# Designing a nanobody against a DUF3253 domain-containing protein

The target, a DUF3253 domain-containing protein: MSSLPPRPSPERLAEEILRQTAARGPGGSICPSEVARALAPEEQWRSLMTPVRQAALRLQKEGRVEILRKGKPVPAEEVRGVIRLRAPHAA

The starting nanobody, numbered sequentially along its chain: QVQLVESGGGLVQSGDSLRLSCTASGRAISLLGPGWYRQAPGKRRELVADISVGGDLNYADSVKGRFTISRDNTKDTVYLQMNSLKPEDTAVYYCNALDVATSKLYWGKGTQVTVSS

Predicted structure:
Amino acid sequence: MSSLPPRPSPERLAEEILRQTAARGPGGSICPSEVARALAPEEQWRSLMTPVRQAALRLQKEGRVEILRKGKPVPAEEVRGVIRLRAPHAA
Amino acid sequence: QVQLVESGGGLVQSGDSLRLSCTASGRAISLLGPGWYRQAPGKRRELVADISVGGDLNYADSVKGRFTISRDNTKDTVYLQMNSLKPEDTAVYYCNALDVATSKLYWGKGTQVTVSS
């Protein structure tokens, strides 16, 4: 019987999204699975995909991340399926 | 405004240990999310380890059990203790620090680590 680590808080997930999108730099994007894999072991990270997407939606509402489908930014109501995340361009 | 200065890199043999240091100025390290990335020639820069603002530690799978990230808030310094080094750990190691309030990520200039077999 294996022990699983505690689930990262929404704040920790948001922080990791911000770190990874900033680290990728302007014009680059990350997959939400990169955030999930950074914060959970191999047998657990898939369970973080929905929480990561929720944190990304919150950050998008705050103007701190862009959510992309097929390379194009999409509004929150069109966020579904395969997405990527990136730092917003300078305002 | 935030400046990061790395030290501790060098040439070592497989199996050796090395400790990298990164000292922050312009803002207290306790207010930042510091981390280490590395980049080997021809490869994309990759996460090695980071510390969240709340103090949670995180490591890449390739270094778990061998590397330890830590910080000393009184010295505004973050460390990367690297044990059981392998040739595949050869890379330029970059310190960074995330300012969550501004979404700004600061980078050091990097320090070379070379592990010979």
């Amino acid at each position: 019987m294996s022990s699983l680590p505690p689930r990262p808080s929404p704040e920790r997930l948001a922080e990791e999204i911000l770190r990874q999108t900033a680290a990728r730099g302007p014009g680059g994007s990350i997959c939400p699975s990169e955030v999930a894999r950074a914060l959970a072991p191999e047998e657990q990270w898939r369970s973080l995909m929905t929480p990561v997407r929720q944190a990304a939606l919150r950050l998008q509402k705050e103007g701190r991340v862009e959510i992309l489908r097929k390379g194009k930014p999409v509004p929150a109501e069109e966020v579904r399926g395969v997405i990527r995340l990136r730092a917003p361009h300078a305002a | 405004q935030v400046q990061l200065v790395e030290s501790g890199g060098g040439l070592v043999q497989s199996g050796d240990s090395l400790r990298l240091s990164c000292t922050a100025s312009g803002r207290a390290i306790s207010l930042l999310g510091p981390g280490w990335y590395r980049q080997a020639p021809g490869k994309r820069r990759e996460l090695v380890a980071d510390i969240s603002v709340g103090g949670d530690l995180n490591y890449a799978d390739s270094v778990k059990g061998r590397f330890t990230i830590s910080r000393d808030n009184t010295k505004d310094t973050v460390y990367l203790q690297m044990n059981s080094l392998k040739p595949e750990d050869t890379a330029v190691y970059y310190c960074n620090a995330l300012d969550v309030a501004t979404s700004k990520l600061y980078w050091g200039k990097g320090t070379q680590v070379t592990v010979s077999s």

Every structure here, and every gain, loss or tie, is computed rather than measured.

## G35R and L105S

What if CDR1 gains an arginine while CDR3 trades a leucine for serine? The pair is predicted to diminish binding sharply. Binder G35 lies near target R19, where arginine could bring repulsion, and serine shrinks the side chain that covers target A22 and A23. Either may matter, but no reliable pose emerges, and the starting design remains the current lead.

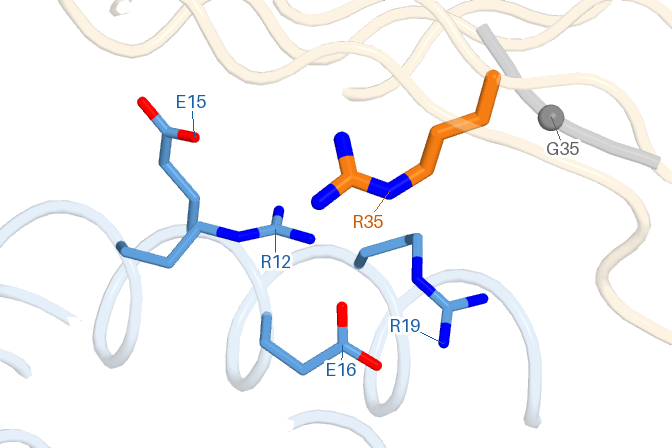
G35R near target R12, E15, E16 and R19, with the old side chain gray, the new one orange and target residues blue. Dashes in these pictures mark polar contacts in a single prediction; the text counts only contacts that most of the models share.

## S103Y

Can an aromatic ring replace this CDR3 serine? The design is expected to be a weaker binder. The serine hydrogen-bonds to target R64. Tyrosine also has a hydroxyl but holds it much farther out, perhaps too far, though the pose is too uncertain to tell.

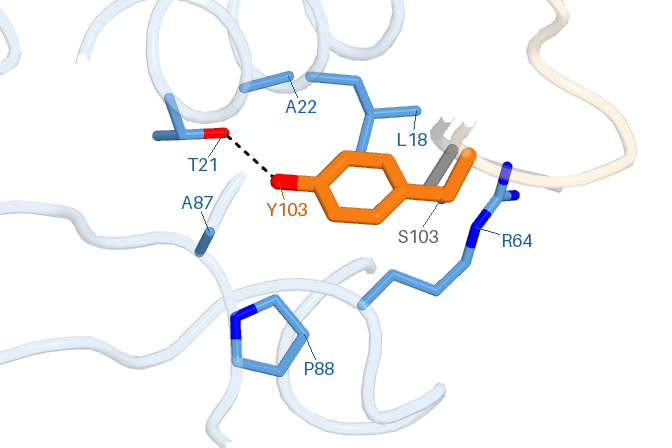
S103Y beside target L18, A22 and R64.

## I51W and N58S

How does CDR2 take one larger and one smaller side chain? Predicted binding is about level, so neither mutation is kept. Binder position 51 only grazes the target with either residue. S58 gives up asparagine's hydrogen bond to the backbone of target A38, but rests against that residue and bonds to target R12. Elsewhere, new contacts form while binder L98 loses touch with target L18, so gains and losses may cancel.

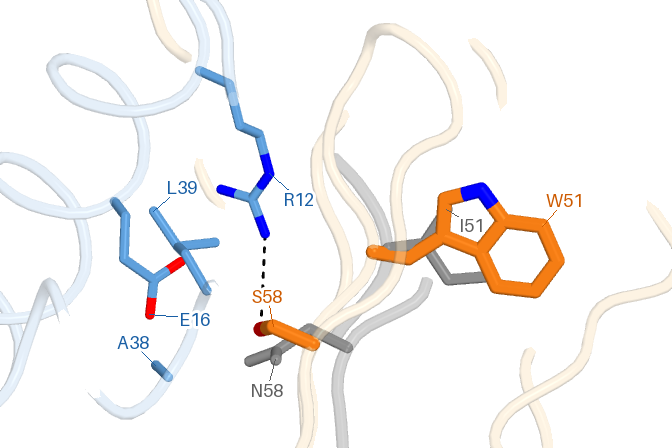
N58S and I51W with target R12, E16, A38 and L39.

## S52N and T102A

Do modest substitutions in CDR2 and CDR3 matter? The modelled interface deteriorates. Binder S52 sits against target R12, whereas T102 only brushes target R64. Without a dependable pose, the cause stays open.

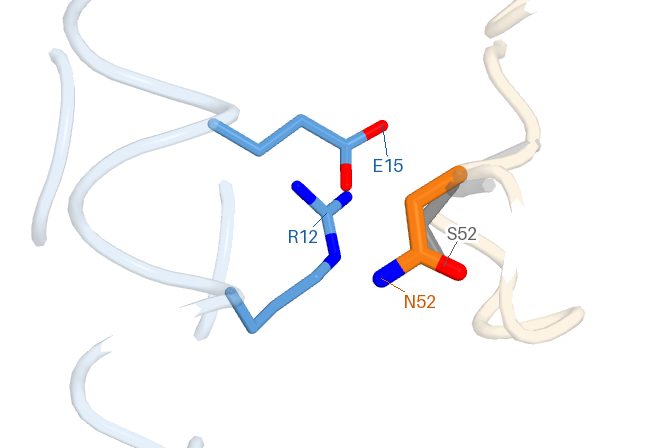
S52N near target R12 and E15, overlaid on the earlier pose.

## N58E and S103R

What comes of adding a negative charge to CDR2 and a positive one to CDR3? A much weaker binder is expected, with no trustworthy pose. Glutamate cannot donate asparagine's hydrogen bond to the backbone of target A38, and arginine would put a like charge beside target R64. Both are plausible liabilities.

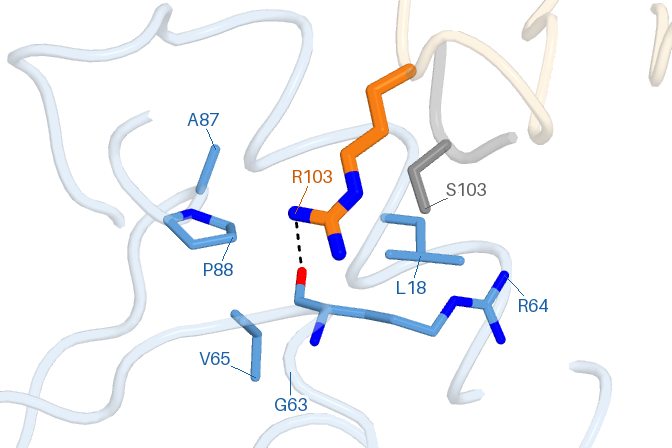
S103R near target L18, R64 and V65.

## V100I and L105F

Does more hydrophobic bulk in CDR3 make a difference? Predicted binding holds steady, and the current lead stays. Like valine, binder I100 lies against target E15 and bonds through its backbone to target R64. F105 still covers target A22 and A23 and also reaches R19, while binder D56 gains a salt bridge to target R12. Extra contacts evidently need not add up to an advantage.

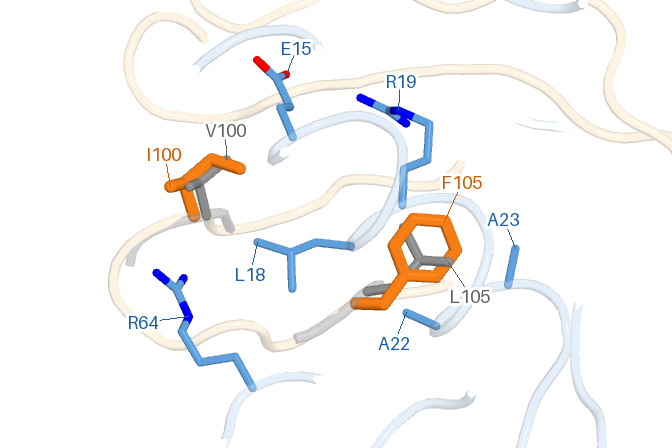
L105F and V100I with target E15, R19, A22, A23 and R64.

## P34A and L98K

Suppose CDR1 loses a proline and CDR3 gains a lysine? This is predicted to diminish binding greatly, and no credible pose remains. Binder P34 hardly meets the target, but L98 nestles among target E15, L18 and R19. Burying a charge there could be costly, although the two mutations cannot be separated here.

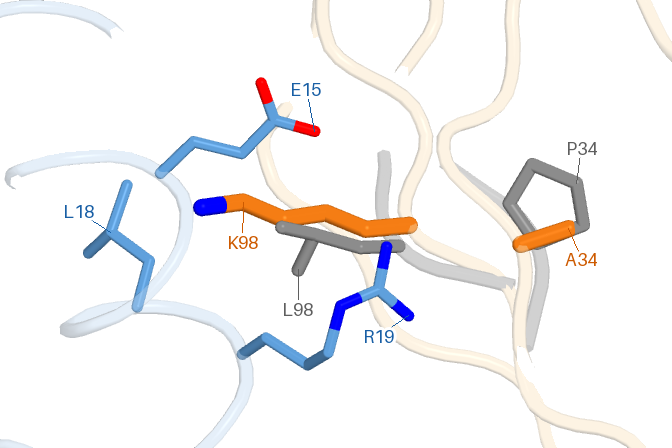
L98K and P34A by target E15, L18 and R19, overlaid on the earlier pose.

## L98Q

What about an uncharged polar residue at the same CDR3 position? The modelled interface deteriorates severely, with no settled pose, and this time one mutation is responsible. Target L18 and the carbon stretches of E15 and R19 probably form a greasy patch that suits leucine far better than an amide.

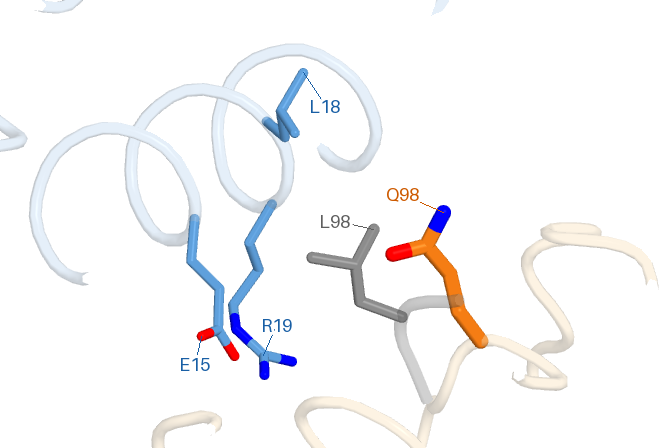
L98Q by target E15, L18 and R19, overlaid on the earlier pose.

## D50N and D56E

What if one CDR2 aspartate is neutralized and another lengthened? The pair is predicted to boost binding and becomes the current lead. Binder D50 forms salt bridges with target R12 and R19 but sits close to negatively charged E16. N50 exchanges that arrangement for hydrogen bonds to R12 and E16. The longer E56 bonds to the side chain and backbone of target S9 and leans on R12. Binder N58 picks up target L39, while N96 loses its bond to R19. Relieved repulsion and added reach may both contribute.

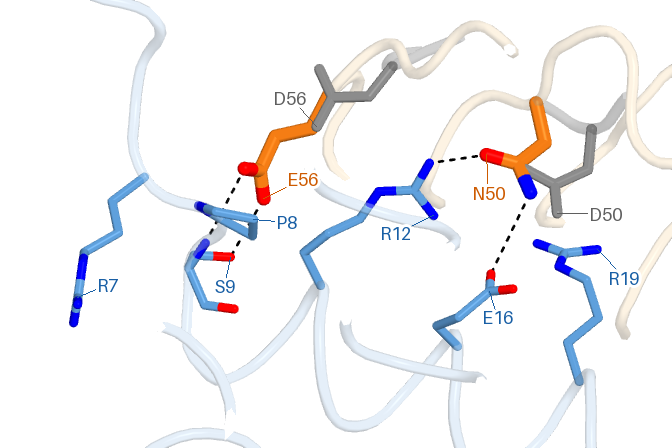
D50N and D56E with target S9, R12, E16 and R19.

## P34T

How does threonine fare in place of the CDR1 proline? The modelled interface improves, and T34 joins N50 and E56 in the current lead. Neither residue holds a lasting target contact, so the effect looks indirect. Removing proline may let the backbone resettle: binder G33 loses its backbone bond to target R19, while framework Y37 now touches and hydrogen-bonds to that arginine.

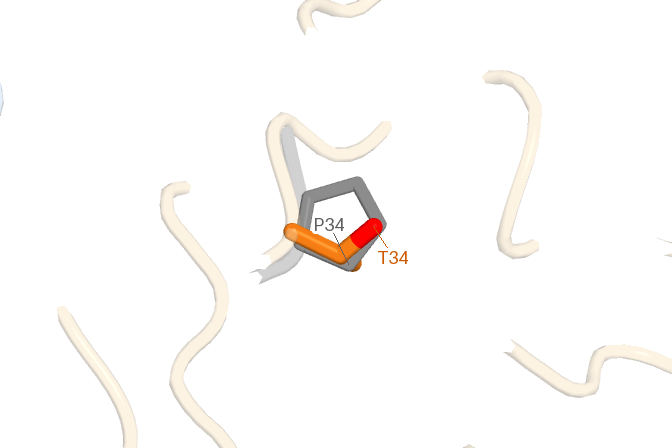
P34T, with no target residue close enough to draw.

## S52I and E56R

Can CDR2 take an isoleucine together with a charge reversal? The design is expected to be a far weaker binder. Arginine replaces the glutamate bonded to target S9 and would face positively charged R12, which branched I52 might also crowd. No convincing pose is available to check either idea.

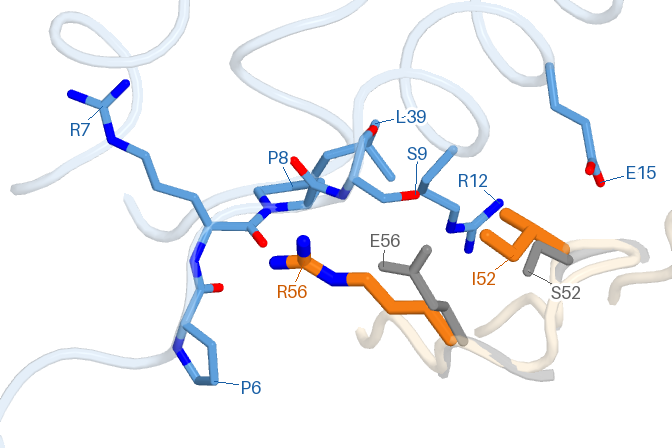
E56R and S52I near target S9, R12 and E15, overlaid on the earlier pose.

## N50G and T102A

What happens when side chains are trimmed in both CDR2 and CDR3? Predicted binding falls steeply. The nanobody adopts a different pose, in which G50 merely skims target P26 and A102 has no stable contact. Losing binder N50's hydrogen bond to target R12 may remove an anchor, but T102A is never tested alone and could share the blame.

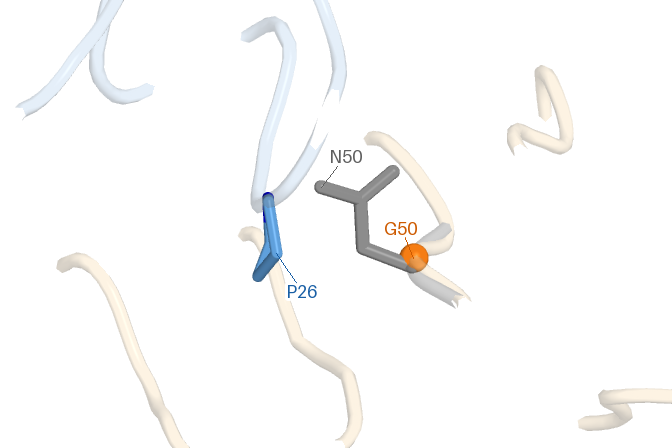
N50G near target P26, with the earlier binder overlaid on this design's pose.

## E56M and S103A

Can nonpolar residues stand in for these two polar ones? The modelled interface deteriorates. Binder M56 rests on target P8 and R12 without bonding to S9, and A103 gives up the bond to target R64. Binder Y37 and N58 also lose packing against target R19 and L39, respectively. The new nonpolar contacts apparently fail to compensate.

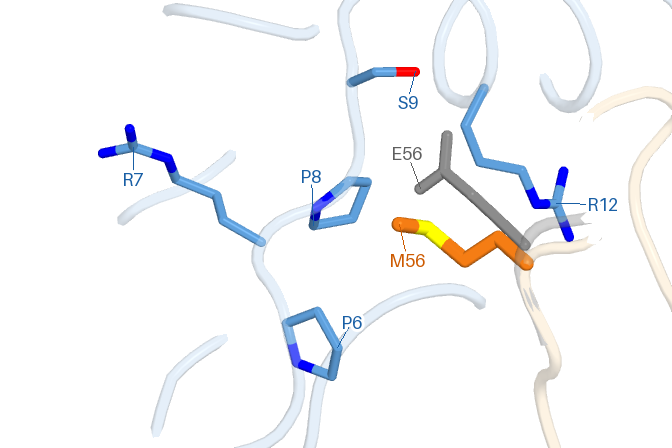
E56M beside target P8, S9 and R12.

## L98G and T102W

What if bulk moves from one CDR3 position to another? A large drop in binding is predicted, with no clear pose. Glycine would leave the patch at target E15, L18 and R19 uncovered, consistent with the earlier losses at binder position 98. Tryptophan near target R64 may add trouble of its own.

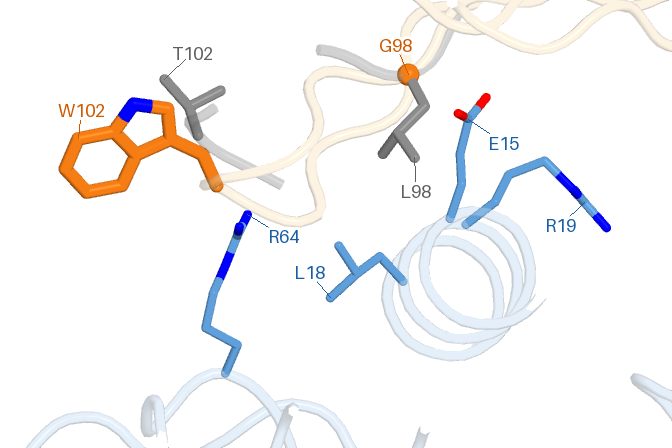
L98G and T102W by target E15, L18, R19 and R64, overlaid on the earlier pose.

## N50L and S52Y

How do leucine and tyrosine fare together in CDR2? This design is expected to be a stronger binder and becomes the current lead, retaining T34 and E56. Binder L50 gives up the bond to target R12 and lies against R19. Y52 spreads across target R12, E15 and E16, hydrogen-bonding to E16. Binder G33 and N96 regain their bonds to R19, although Y37 loses packing there and E56 releases target S9. Broader coverage of the target helix may outweigh those losses.

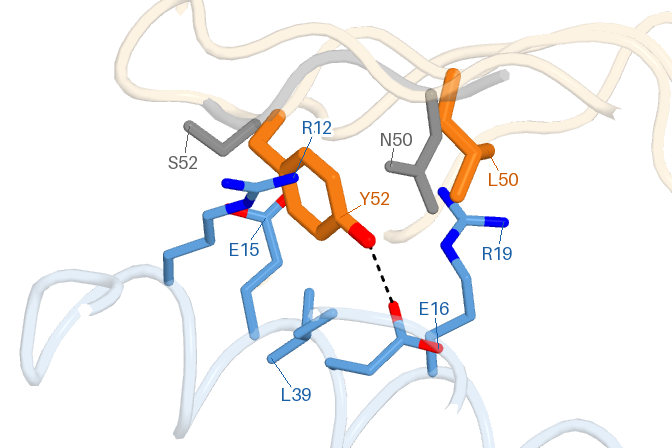
S52Y and N50L with target R12, E15, E16, R19 and L39.

## Y52H

Will a smaller polar ring serve at this CDR2 position? The mutation is predicted to diminish binding substantially. Binder H52 contacts target E11, R12 and E15, bonding to E15 instead of E16, and binder V53 loses its packing on E15. E56 recovers its bonds to target S9, but that is not enough. Tyrosine's reach toward E16 seems important.

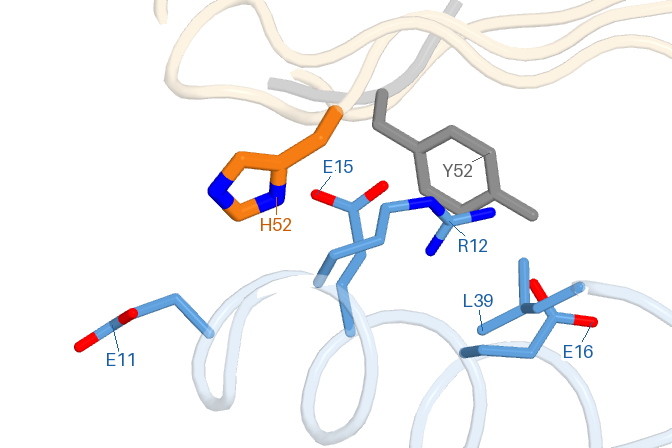
Y52H with target E11, R12, E15 and E16.

## L98E

Could a glutamate work at this CDR3 position? The modelled interface deteriorates drastically, leaving no reliable pose. Glutamate might pair with target R19, but it would also approach E15 and cover L18 poorly. As with lysine, glutamine and glycine, the loss of hydrophobic packing is the likely common thread.

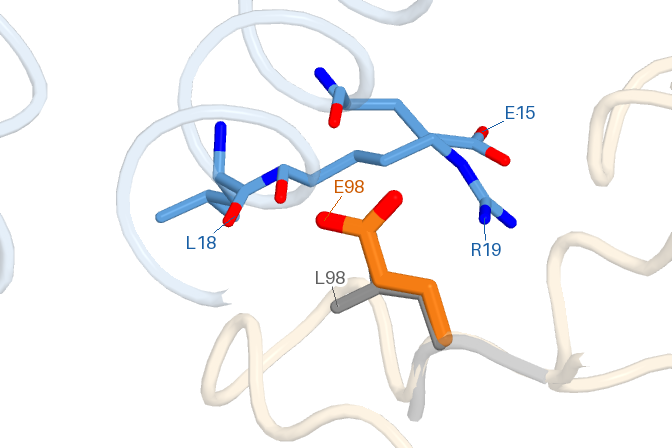
L98E by target E15, L18 and R19, overlaid on the earlier pose.

## T34S

Does this CDR1 threonine need its methyl group? Predicted binding is essentially unchanged, and T34 stays. Both residues only graze target R19, which fits the idea that the earlier gain comes from replacing proline.

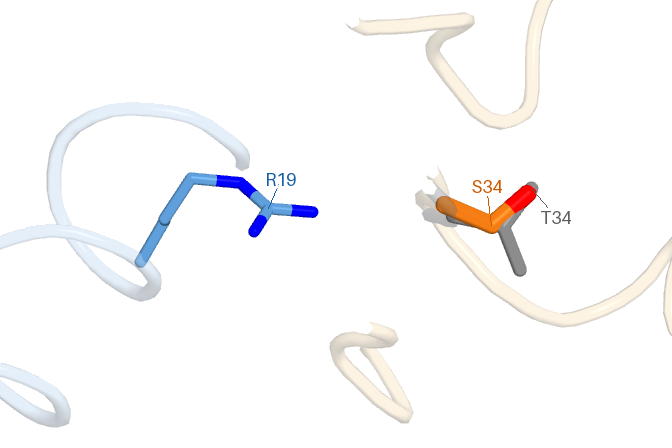
T34S near target R19.

## Y52F and L57M

What if tyrosine loses its hydroxyl while a CDR2 leucine becomes methionine? A weaker binder is expected. Binder F52 keeps target R12 and E15 and reaches L39, but loses E16, while G33 and N96 lose their bonds to target R19. Position 57 stays at the fringe, so the missing hydroxyl is the likelier cause, though it is not isolated.

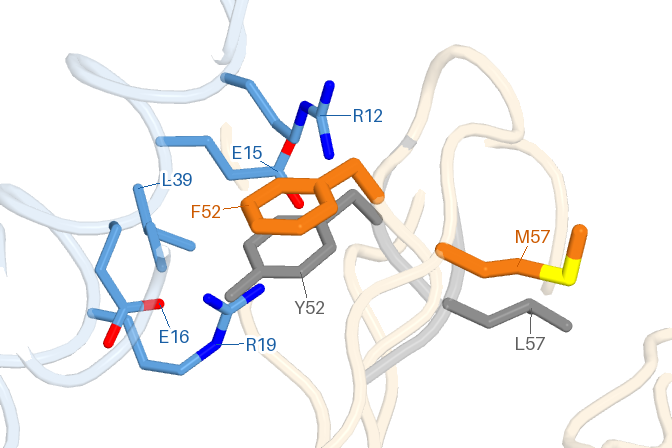
Y52F and L57M with target R12, E15, E16, R19 and L39.

## The resulting design

The best design overall carries P34T, D50L, S52Y and D56E. It has a confidently modelled interface and is predicted to bind far more strongly than the starting nanobody.

Its sequence: QVQLVESGGGLVQSGDSLRLSCTASGRAISLLGTGWYRQAPGKRRELVALIYVGGELNYADSVKGRFTISRDNTKDTVYLQMNSLKPEDTAVYYCNALDVATSKLYWGKGTQVTVSS

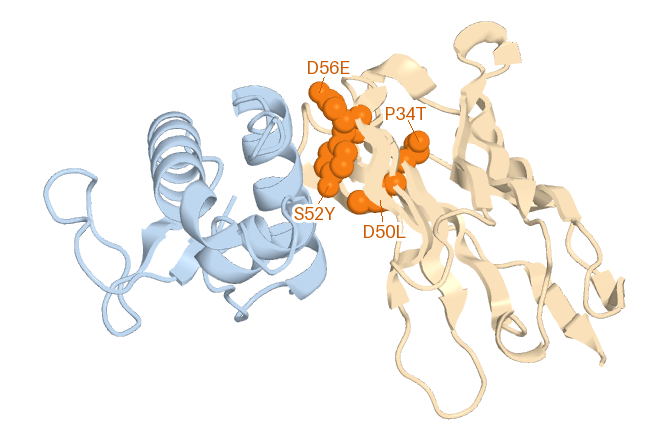
The whole complex, with the target pale blue, the binder pale orange and side chains that differ from the start as orange spheres.

## What this target wants

The predictions favor covering the target helix from R12 to A23 with hydrophobic side chains and well-placed hydrogen bonds. The clearest preferences are binder L98, against target E15, L18 and R19, and binder Y52, whose ring spans R12 and E15 while its hydroxyl reaches E16. Target R19 is a hub, touched by binder L50 and hydrogen-bonded by Y37, N96 and the G33 backbone. Binder V53 and V100 add packing on target E15.

Around this core, the models favor threonine or serine over proline at binder position 34, glutamate at 56 beside target R12, and serine at 103 bonding to target R64. Leucine or phenylalanine at 105 covers target A22 and A23, and asparagine or serine at 58 meets target A38. Several of these preferences rest on paired mutations and are tentative.

The predictions argue against polar, charged or absent side chains at binder position 98, histidine at 52 and tyrosine at 103. Less certainly, they also disfavor glycine at 50 and new arginines facing the target's R12, R19 or R64.